A binder that meets a surface of strands and loops has to satisfy several kinds of chemistry at once. Nonpolar side chains favor burial, while exposed backbone and charged groups give up their water readily only for a well-placed partner. The site considered here, on a prophage protein from Enterobacteriaceae, presents all of these to a nanobody.

Target sequence: MALTDIPQGETGDGLTEGVFMLPKLKTDDMKTGKKVFLKSGKVQLTNSGSDPLVGVVWADAGAGAEEVPVKLNV

Starting nanobody: QVQLVESGGGLVQAGGSLRLSCAASGRSLSYAFNGWFRQAPGKEREFVAVVIGRRGITDYAHSVKGRFTISRDNAKNTVYLQMNSLKPEDTAVYYCAVSSRGLREPDYEYWGQGTQVTVSS

Backbone model:
């Protein structure tokens, strides 16, 4: 599984420079490079008002997937 | 060792407010996912709120958004949960937790002991 080769974030500078496996809105088909927004504990493609931008999709995670690798900008 | 100590729980009337505190030692909270979870009797533990990273990005469970506010004081290495407009269904043990790995409950490595919040009608 390619996900096991994705870098994990670490304490300190890792959160600002790392890729993290985050829970995603299952119905979103997330393509690499798309911006993702945090809502109710999950990332999604849609900003439904003031949902904060937290990073970009690091590798594709299609509809039905429950997690997505995200490069955080936090 | 990372240690988390919650305080501020208690008994409050519906419509009232409480402020929970989570004092951390052993690492800085500003480089982590800092969450509040709660567990009501007979229910699974559920996400309440999170504050993330240096920028302090926040997120909330739908059931508490607009009523609860998470905040962090980096100088005191402490996370707060301000709970307003409390309802009986907010009755639970509230836990603070810290993750360096992600947002899912299993990603949280360190947990406080919990503090009881009871909201009477």
């Amino acid at each position: 599984m390619a996900l096991t080769d994705i870098p994990q974030g670490e304490t300190g500078d890792g959160l600002t420079e790392g890729v993290f496996m985050l829970p995603k809105l299952k119905t979103d088909d997330m393509k690499t490079g798309k911006k993702v927004f945090l809502k109710s504990g999950k990332v999604q493609l849609t900003n439904s008002g003031s949902d904060p931008l937290v990073g970009v999709v690091w590798a594709d995670a299609g509809a039905g997937a429950e997690e997505v690798p995200v490069k955080l900008n936090v | 060792q990372v240690q988390l100590v919650e305080s501020g729980g208690g008994l409050v009337q519906a419509g009232g407010s409480l402020r929970l505190s989570c004092a951390a030692s052993g690492r800085s909270l500003s480089y982590a996912f800092n969450g509040w979870f709660r567990q009501a009797p007979g229910k699974e533990r559920e996400f309440v709120a999170v504050v993330i990273g240096r920028r302090g990005i926040t997120d909330y469970a739908h059931s508490v958004k607009g009523r609860f506010t998470i905040s962090r004081d980096n100088a005191k290495n402490t996370v707060y949960l301000q709970m307003n407009s409390l309802k009986p269904e907010d009755t639970a043990v509230y836990y603070c937790a810290v993750s360096s790995r992600g947002l899912r409950e299993p990603d949280y490595e360190y947990w406080g002991q919990g503090t009881q919040v009871t909201v009477s009608s």

Structures and binding outcomes alike are predictions from modeled complexes, and none has been measured. Numbering runs sequentially along each chain and follows no antibody scheme. Mutated residues always belong to the nanobody, and the residues they touch belong to the target. Each candidate is built on the best design so far and compared with it, and its mutations carry forward only if it takes that place.

## Candidate 1: S100T, R104F

In CDR3, S100 grazes the target's G9 to T11 and F20, while R104 lies against P23 and forms a salt bridge with E67. Computed binding goes down sharply, and no reliable complex emerges. Either the lost charge pair or threonine's added branch could contribute.

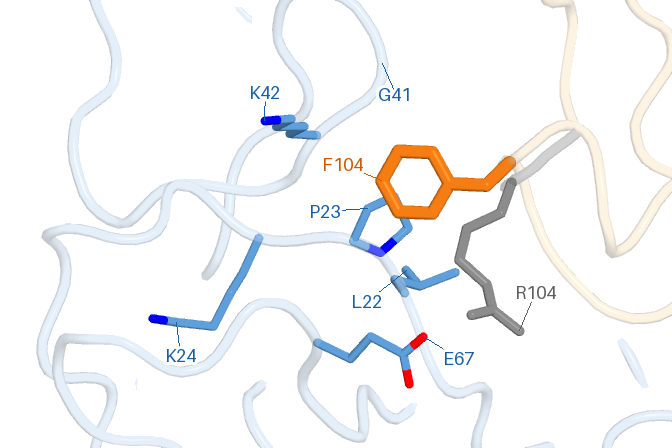
R104F, laid onto the earlier pose near the target's L22, P23 and E67, with the old side chain gray, the new one orange and target residues blue. The close-ups each come from a single predicted structure, whose polar contacts are dashed; the text counts only contacts that most of the models share.

## Candidate 2: Y31N, T58L

Y31 in CDR1 rests against the target's G12, and T58 in CDR2 only brushes P52. Predicted binding is stronger, and this becomes the best design so far. N31 settles against G14 and L15, hydrogen bonding to T16 and to the backbone of L15 and T16. L58 remains marginal. Neither mutation is tested alone, but a small amide plausibly suits the accessible backbone of this glycine-rich loop.

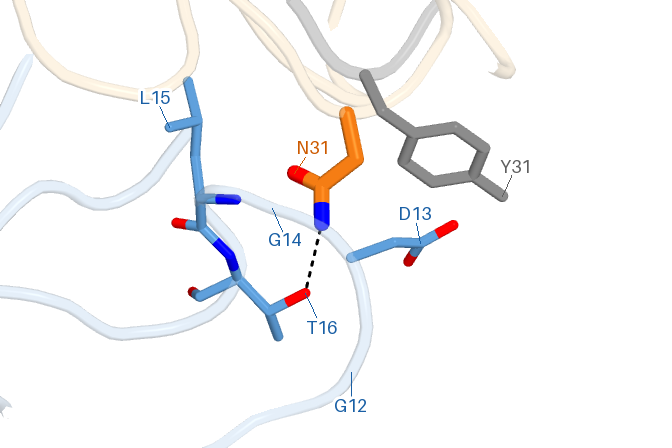
Y31N beside the target's G12 through T16.

## Candidate 3: A32Y, R104F

A32 in CDR1 makes slight contact with the target's L15, and R104 meets P23 and pairs with E67. Introducing both aromatic rings is expected to hurt badly. With no dependable pose to inspect, their effects cannot be separated.

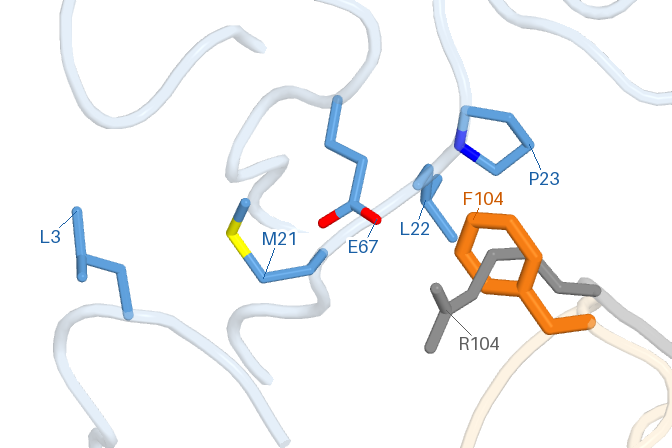
R104F near the target's L22, P23 and E67.

## Candidate 4: I57F, R101V

I57 in CDR2 sits against the target's P52 and V74, whereas R101 in CDR3 skims F20. Predicted binding is much weaker, and the placement is uncertain. A rigid ring may fit poorly where isoleucine lay, although R101V could also matter.

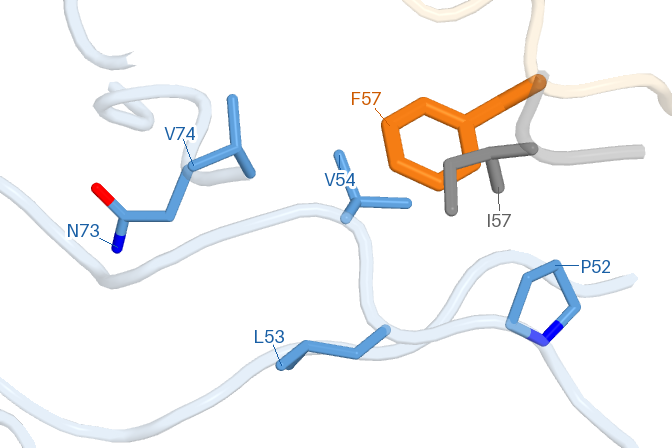
I57F near the target's P52, V54 and V74.

## Candidate 5: R27K, R55N, I57M, R104S

R27 has no lasting contact. R55 hydrogen bonds to the backbone of the target's N73 and joins I57 against V74; I57 also meets P52, and R104 engages P23 and E67. The set is expected to reduce affinity greatly and yields no trustworthy complex. Shortening both interface arginines while reshaping position 57 may disturb too much at once.

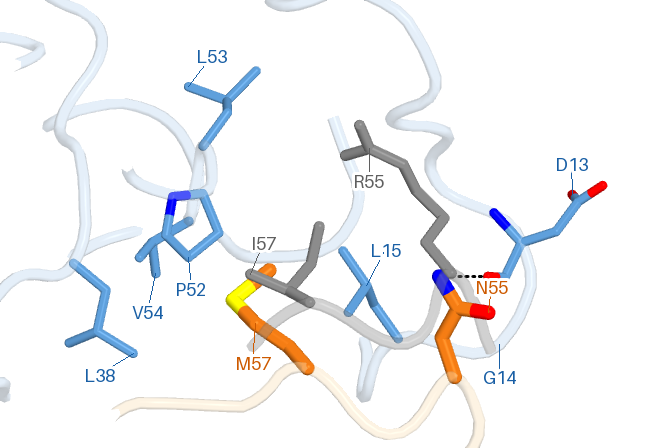
I57M and R55N, with the target's L15, L38, P52 and V54.

## Candidate 6: S100T, R104F

This pair returns in a design that now carries N31 and L58. S100 lightly touches the target's L15 and F20, and R104 still contacts P23 and E67. Computed binding again goes down steeply, without a credible pose. The earlier gain evidently does not offset this combination.

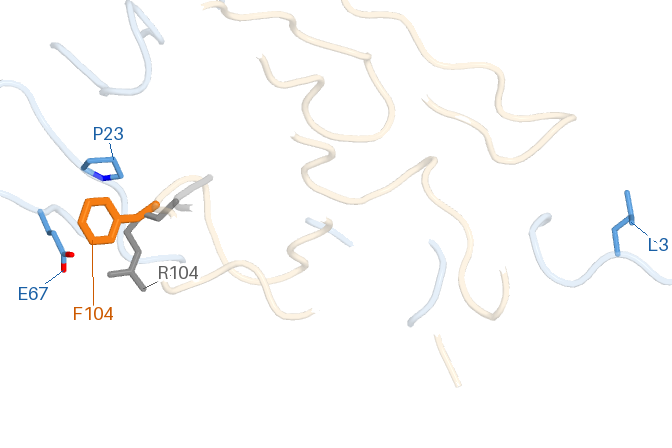
R104F with the target's L3, P23 and E67.

## Candidate 7: F33V, R54T

F33 in CDR1 nestles against the target's L15, F20 and L72, and R54 in CDR2 hydrogen bonds to T16. Predicted binding is far weaker, with no settled arrangement of the chains. Valine is probably too short to cover that hydrophobic cluster, and threonine may fall short of T16.

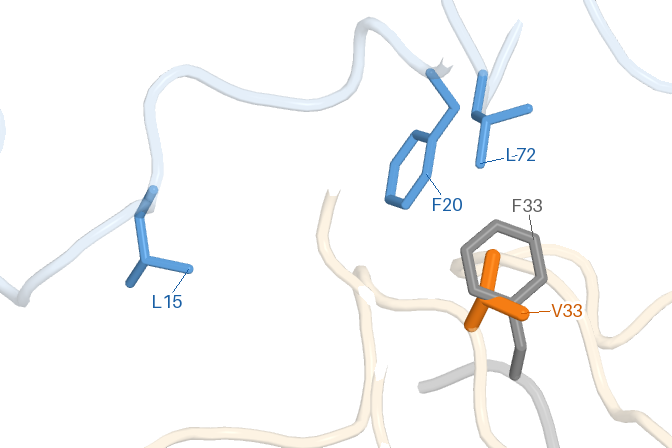
F33V facing the target's L15, F20 and L72.

## Candidate 8: R104F, E105I

R104 contacts the target's P23 and pairs with E67, while its neighbor E105 has no persistent partner. Together the mutations are expected to enhance affinity, and both carry forward. F104 lies against L22, P23 and E67, and the nanobody's framework residue F47 gains contact with S40.

The salt bridge is therefore dispensable in this setting, where a ring can cover leucine and proline. R104F fares differently beside its earlier partners, so context matters. I105 makes no steady contact, but it may alter the loop's shape or remove an unfavorable negative charge near the target's E66 and E67.

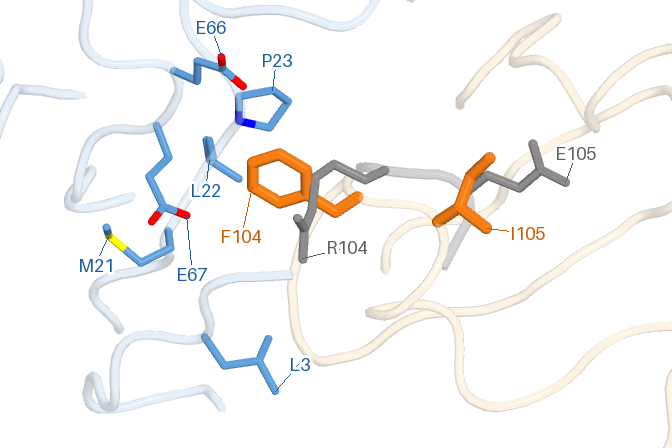
R104F and E105I near the target's L22, P23, E66 and E67.

## Candidate 9: R55I, D59W, R101L, F104K

D59 in CDR2 fits against the target's L38, K39 and S40 and hydrogen bonds to the backbone of S40 and G41. R55 holds N73 and V74, R101 grazes Q8 and F20, and F104 covers L22, P23 and E67. Computed binding goes down markedly, leaving no convincing pose. Tryptophan cannot accept hydrogen bonds as a carboxylate does, which is one of several possible costs.

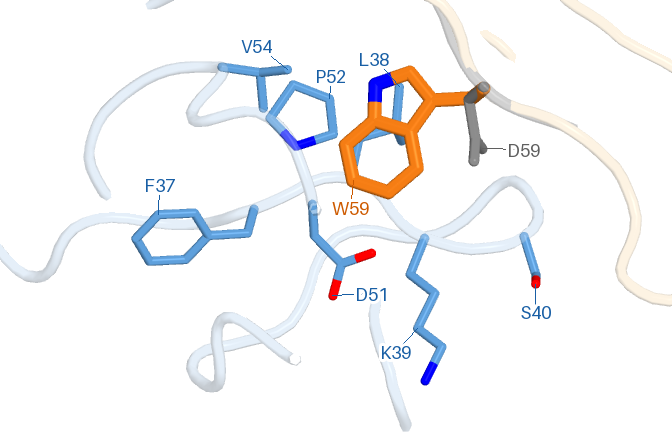
D59W, laid onto the earlier pose near the target's L38, K39 and S40.

## Candidate 10: V50L, D59K

V50 in CDR2 just reaches the target's L38, beside the stretch from L38 to G41 that D59 engages. The pair is expected to hurt severely, and the complex is poorly defined. Lysine puts a long, positive donor in place of a short acceptor next to the target's K39, a likely mismatch, though V50L may contribute.

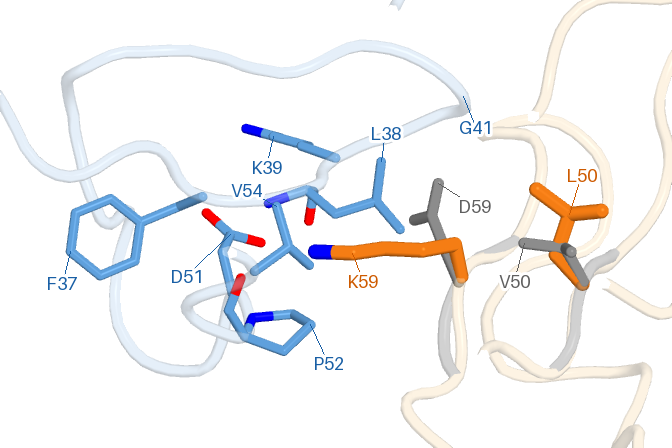
D59K and V50L, laid onto the earlier pose near the target's L38, K39 and G41.

## Candidate 11: V50I, I57L, L58G, L103M

V50 and L58 brush the target's L38 and P52, respectively. I57 meets P52, V54 and V74, and L103 in CDR3 rests against L22 and P23. Predicted binding is much weaker, with no reliable pose. The side chains stay nonpolar, so altered shape or the flexibility of glycine may be responsible.

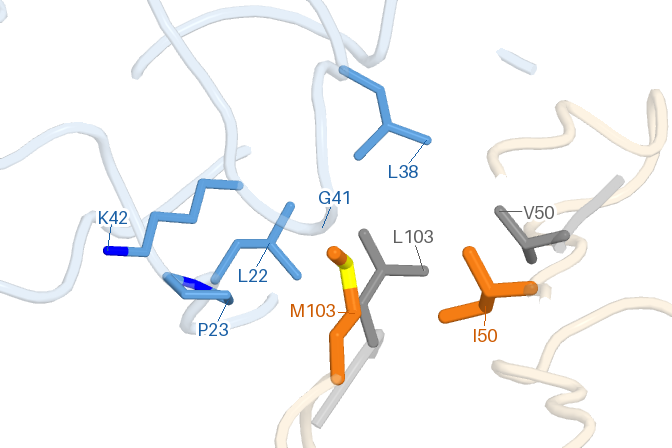
L103M and V50I near the target's L22, P23 and L38.

## Candidate 12: L29I, A32Y, P106S, E109Q

A32 skims the target's L15, while L29 in CDR1 and P106 and E109 in CDR3 make no lasting contact. Computed binding goes up, and all four mutations are kept. Y32 also only skims L15, the other new residues stay clear, and the nanobody's F47 loses its contact with S40. The contacts do not explain the gain; loop conformation or reduced negative charge might.

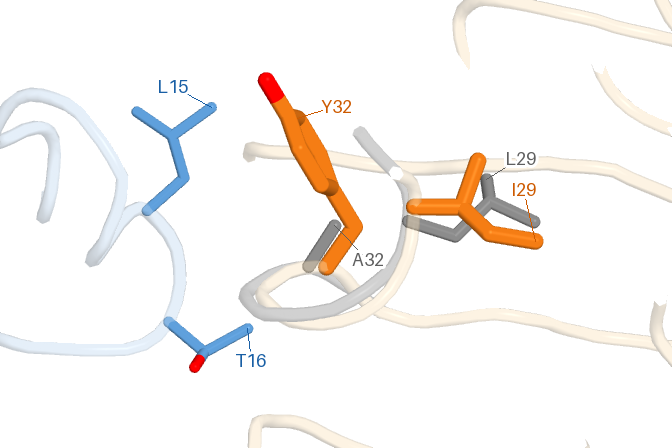
A32Y and L29I near the target's L15 and T16.

## Candidate 13: N31Y, R55N

N31 now lies along the target's D13 and G14, hydrogen bonding to the backbone of D13 and, through its own backbone, to L15. R55 engages N73 and V74. The mutations are expected to reduce affinity. Y31 shifts to G9 and bonds to the backbone of G12, while N55 has no steady partner. Both the changed hold on the loop and the shorter reach at position 55 probably count.

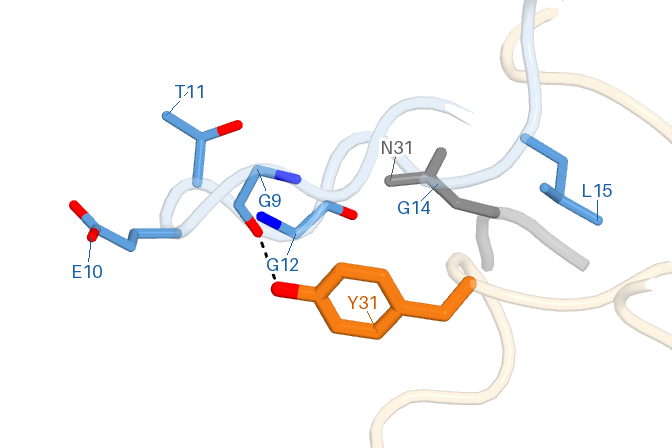
N31Y near the target's G9, G12, G14 and L15, with the old binder laid onto the new pose.

## Candidate 14: R55Y, I57T, L58I, S100N

R55 bonds to the target's N73 and shares V74 with I57, which also meets P52. L58 grazes P52, and S100 grazes G9, E10, L15 and F20. Predicted binding is far weaker. Y55 only brushes E17, T57 retains just P52, and I58 and N100 remain peripheral. The nanobody's F47 regains S40, but its I52 loses V74. Releasing V74, the target's final residue, is the likeliest cost.

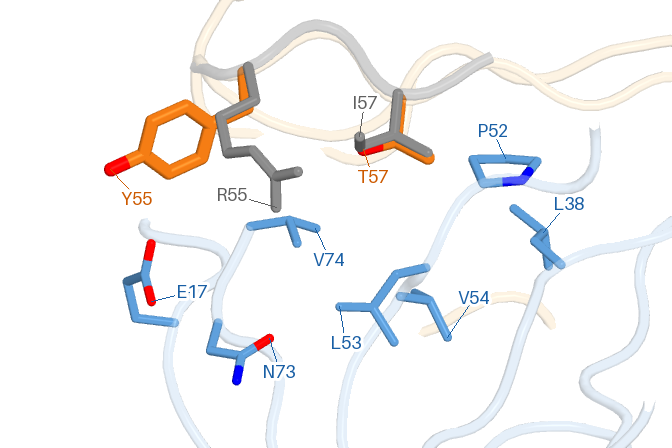
I57T and R55Y near the target's E17, P52, N73 and V74.

## Candidate 15: Y32I, I57V, D59N, L103F

Y32 lightly touches the target's L15, I57 meets P52 and V74, D59 engages L38 through G41, and L103 contacts L22 and P23. Computed binding goes down sharply, and no dependable complex forms in the model. Asparagine keeps aspartate's size without its charge, hinting that the charge matters, but the other mutations cloud that inference.

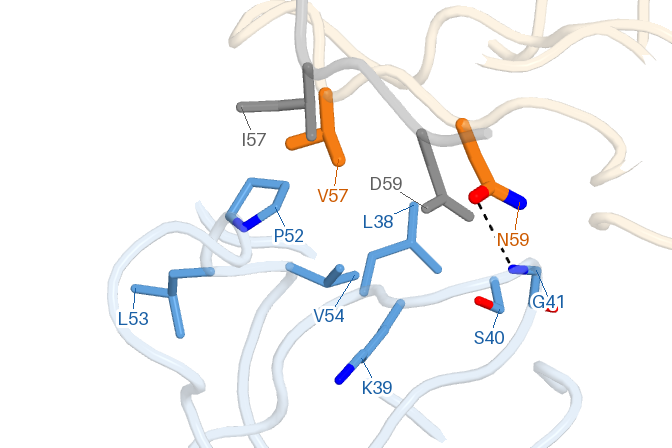
D59N and I57V near the target's L38 through G41 and P52.

## Candidate 16: F104W, D107W

F104 covers the target's L22, P23 and E67, and D107 in CDR3 just reaches M21. The two tryptophans are expected to hurt greatly, and the pose is uncertain. Their combined bulk may crowd the loop or the interface.

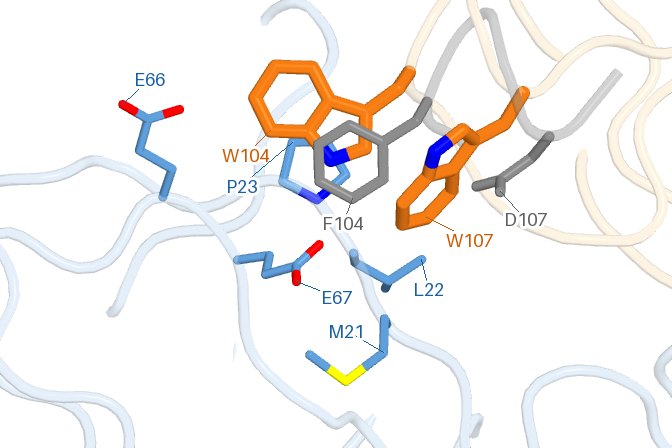
F104W and D107W near the target's M21, L22, P23 and E67.

## Candidate 17: F33L, I52V, L58P, R101I

F33 rests against the target's F20 and L72, and I52 in CDR2 against V74. L58 brushes P52, and R101 brushes Q8 and F20. Predicted binding is much weaker, without a credible pose. Smaller side chains may leave both hydrophobic contacts underfilled, and proline may distort the CDR2 backbone.

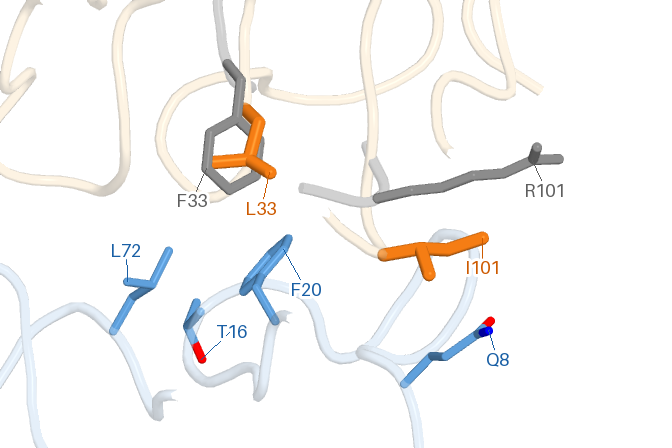
F33L and R101I near the target's Q8, F20 and L72.

## Candidate 18: N31P, I57V, F104M, D107E

N31 holds the target's D13 to L15, I57 meets P52 and V74, F104 covers L22, P23 and E67, and D107 skims M21. The set is expected to reduce affinity greatly. V57 preserves its contacts, but P31 merely grazes L15 and T16, M104 keeps only P23, and E107 loses touch. Proline cannot donate hydrogen bonds and methionine lacks a broad, flat face, so positions 31 and 104 are the likelier causes.

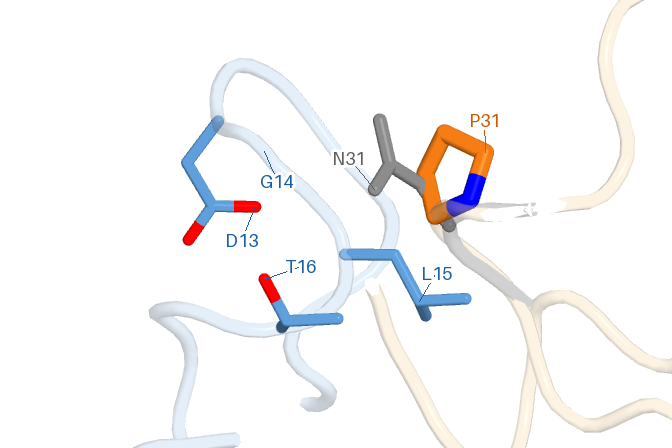
N31P beside the target's D13 through T16.

## Candidate 19: F33L, G53A

F33 lies against the target's F20 and L72, and G53 in CDR2 makes slight contact with V74. Computed binding goes down steeply, with no well-defined complex. Every candidate that removes the ring at position 33 fares this way, although here alanine could also strain a turn that needs glycine.

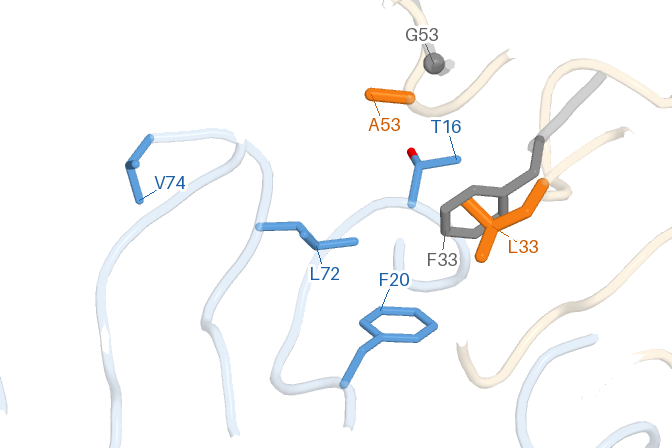
F33L and G53A near the target's F20, L72 and V74.

## What the target favors

The best design overall is candidate 12, which carries L29I, Y31N, A32Y, T58L, R104F, E105I, P106S and E109Q. Its predicted binding is far stronger than that of the starting nanobody, and its interface is modeled with confidence.

Final nanobody: QVQLVESGGGLVQAGGSLRLSCAASGRSISNYFNGWFRQAPGKEREFVAVVIGRRGILDYAHSVKGRFTISRDNAKNTVYLQMNSLKPEDTAVYYCAVSSRGLFISDYQYWGQGTQVTVSS

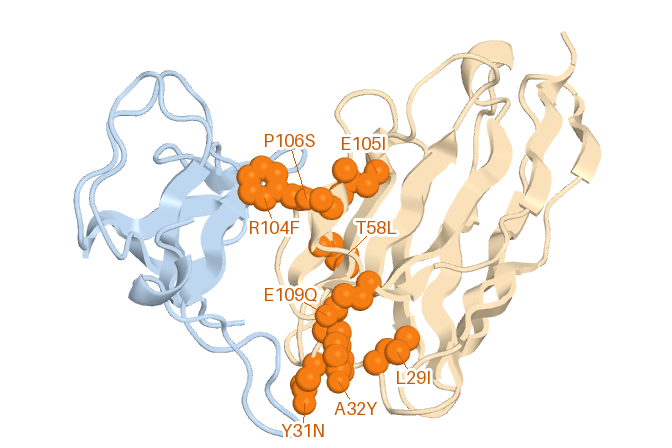
The whole final complex, with the target pale blue, the binder pale orange and side chains that differ from the start as orange spheres.

The predictions favor compact polar groups where the target exposes its backbone. The nanobody's N31 serves the loop from D13 to L15, and its D59 bonds to S40 and G41, with framework F47 also against G41. The long side chain of R55 reaches both the N73 backbone and V74.

Elsewhere they favor nonpolar side chains of particular shapes: the ring of F33 against the target's F20 and L72, I52 and I57 around its V74 and P52, and L103 and F104 over its L22 and P23. F104 is favored only in designs that also carry I105.

The changes to avoid, according to the predictions, are shrinking F33, replacing D59, giving up the hydrogen bonds at position 31, loosening the hold on the target's V74 and crowding CDR3 with tryptophans. Because every candidate combines mutations, these preferences are inferences from recurring patterns, and the share of any one residue remains uncertain.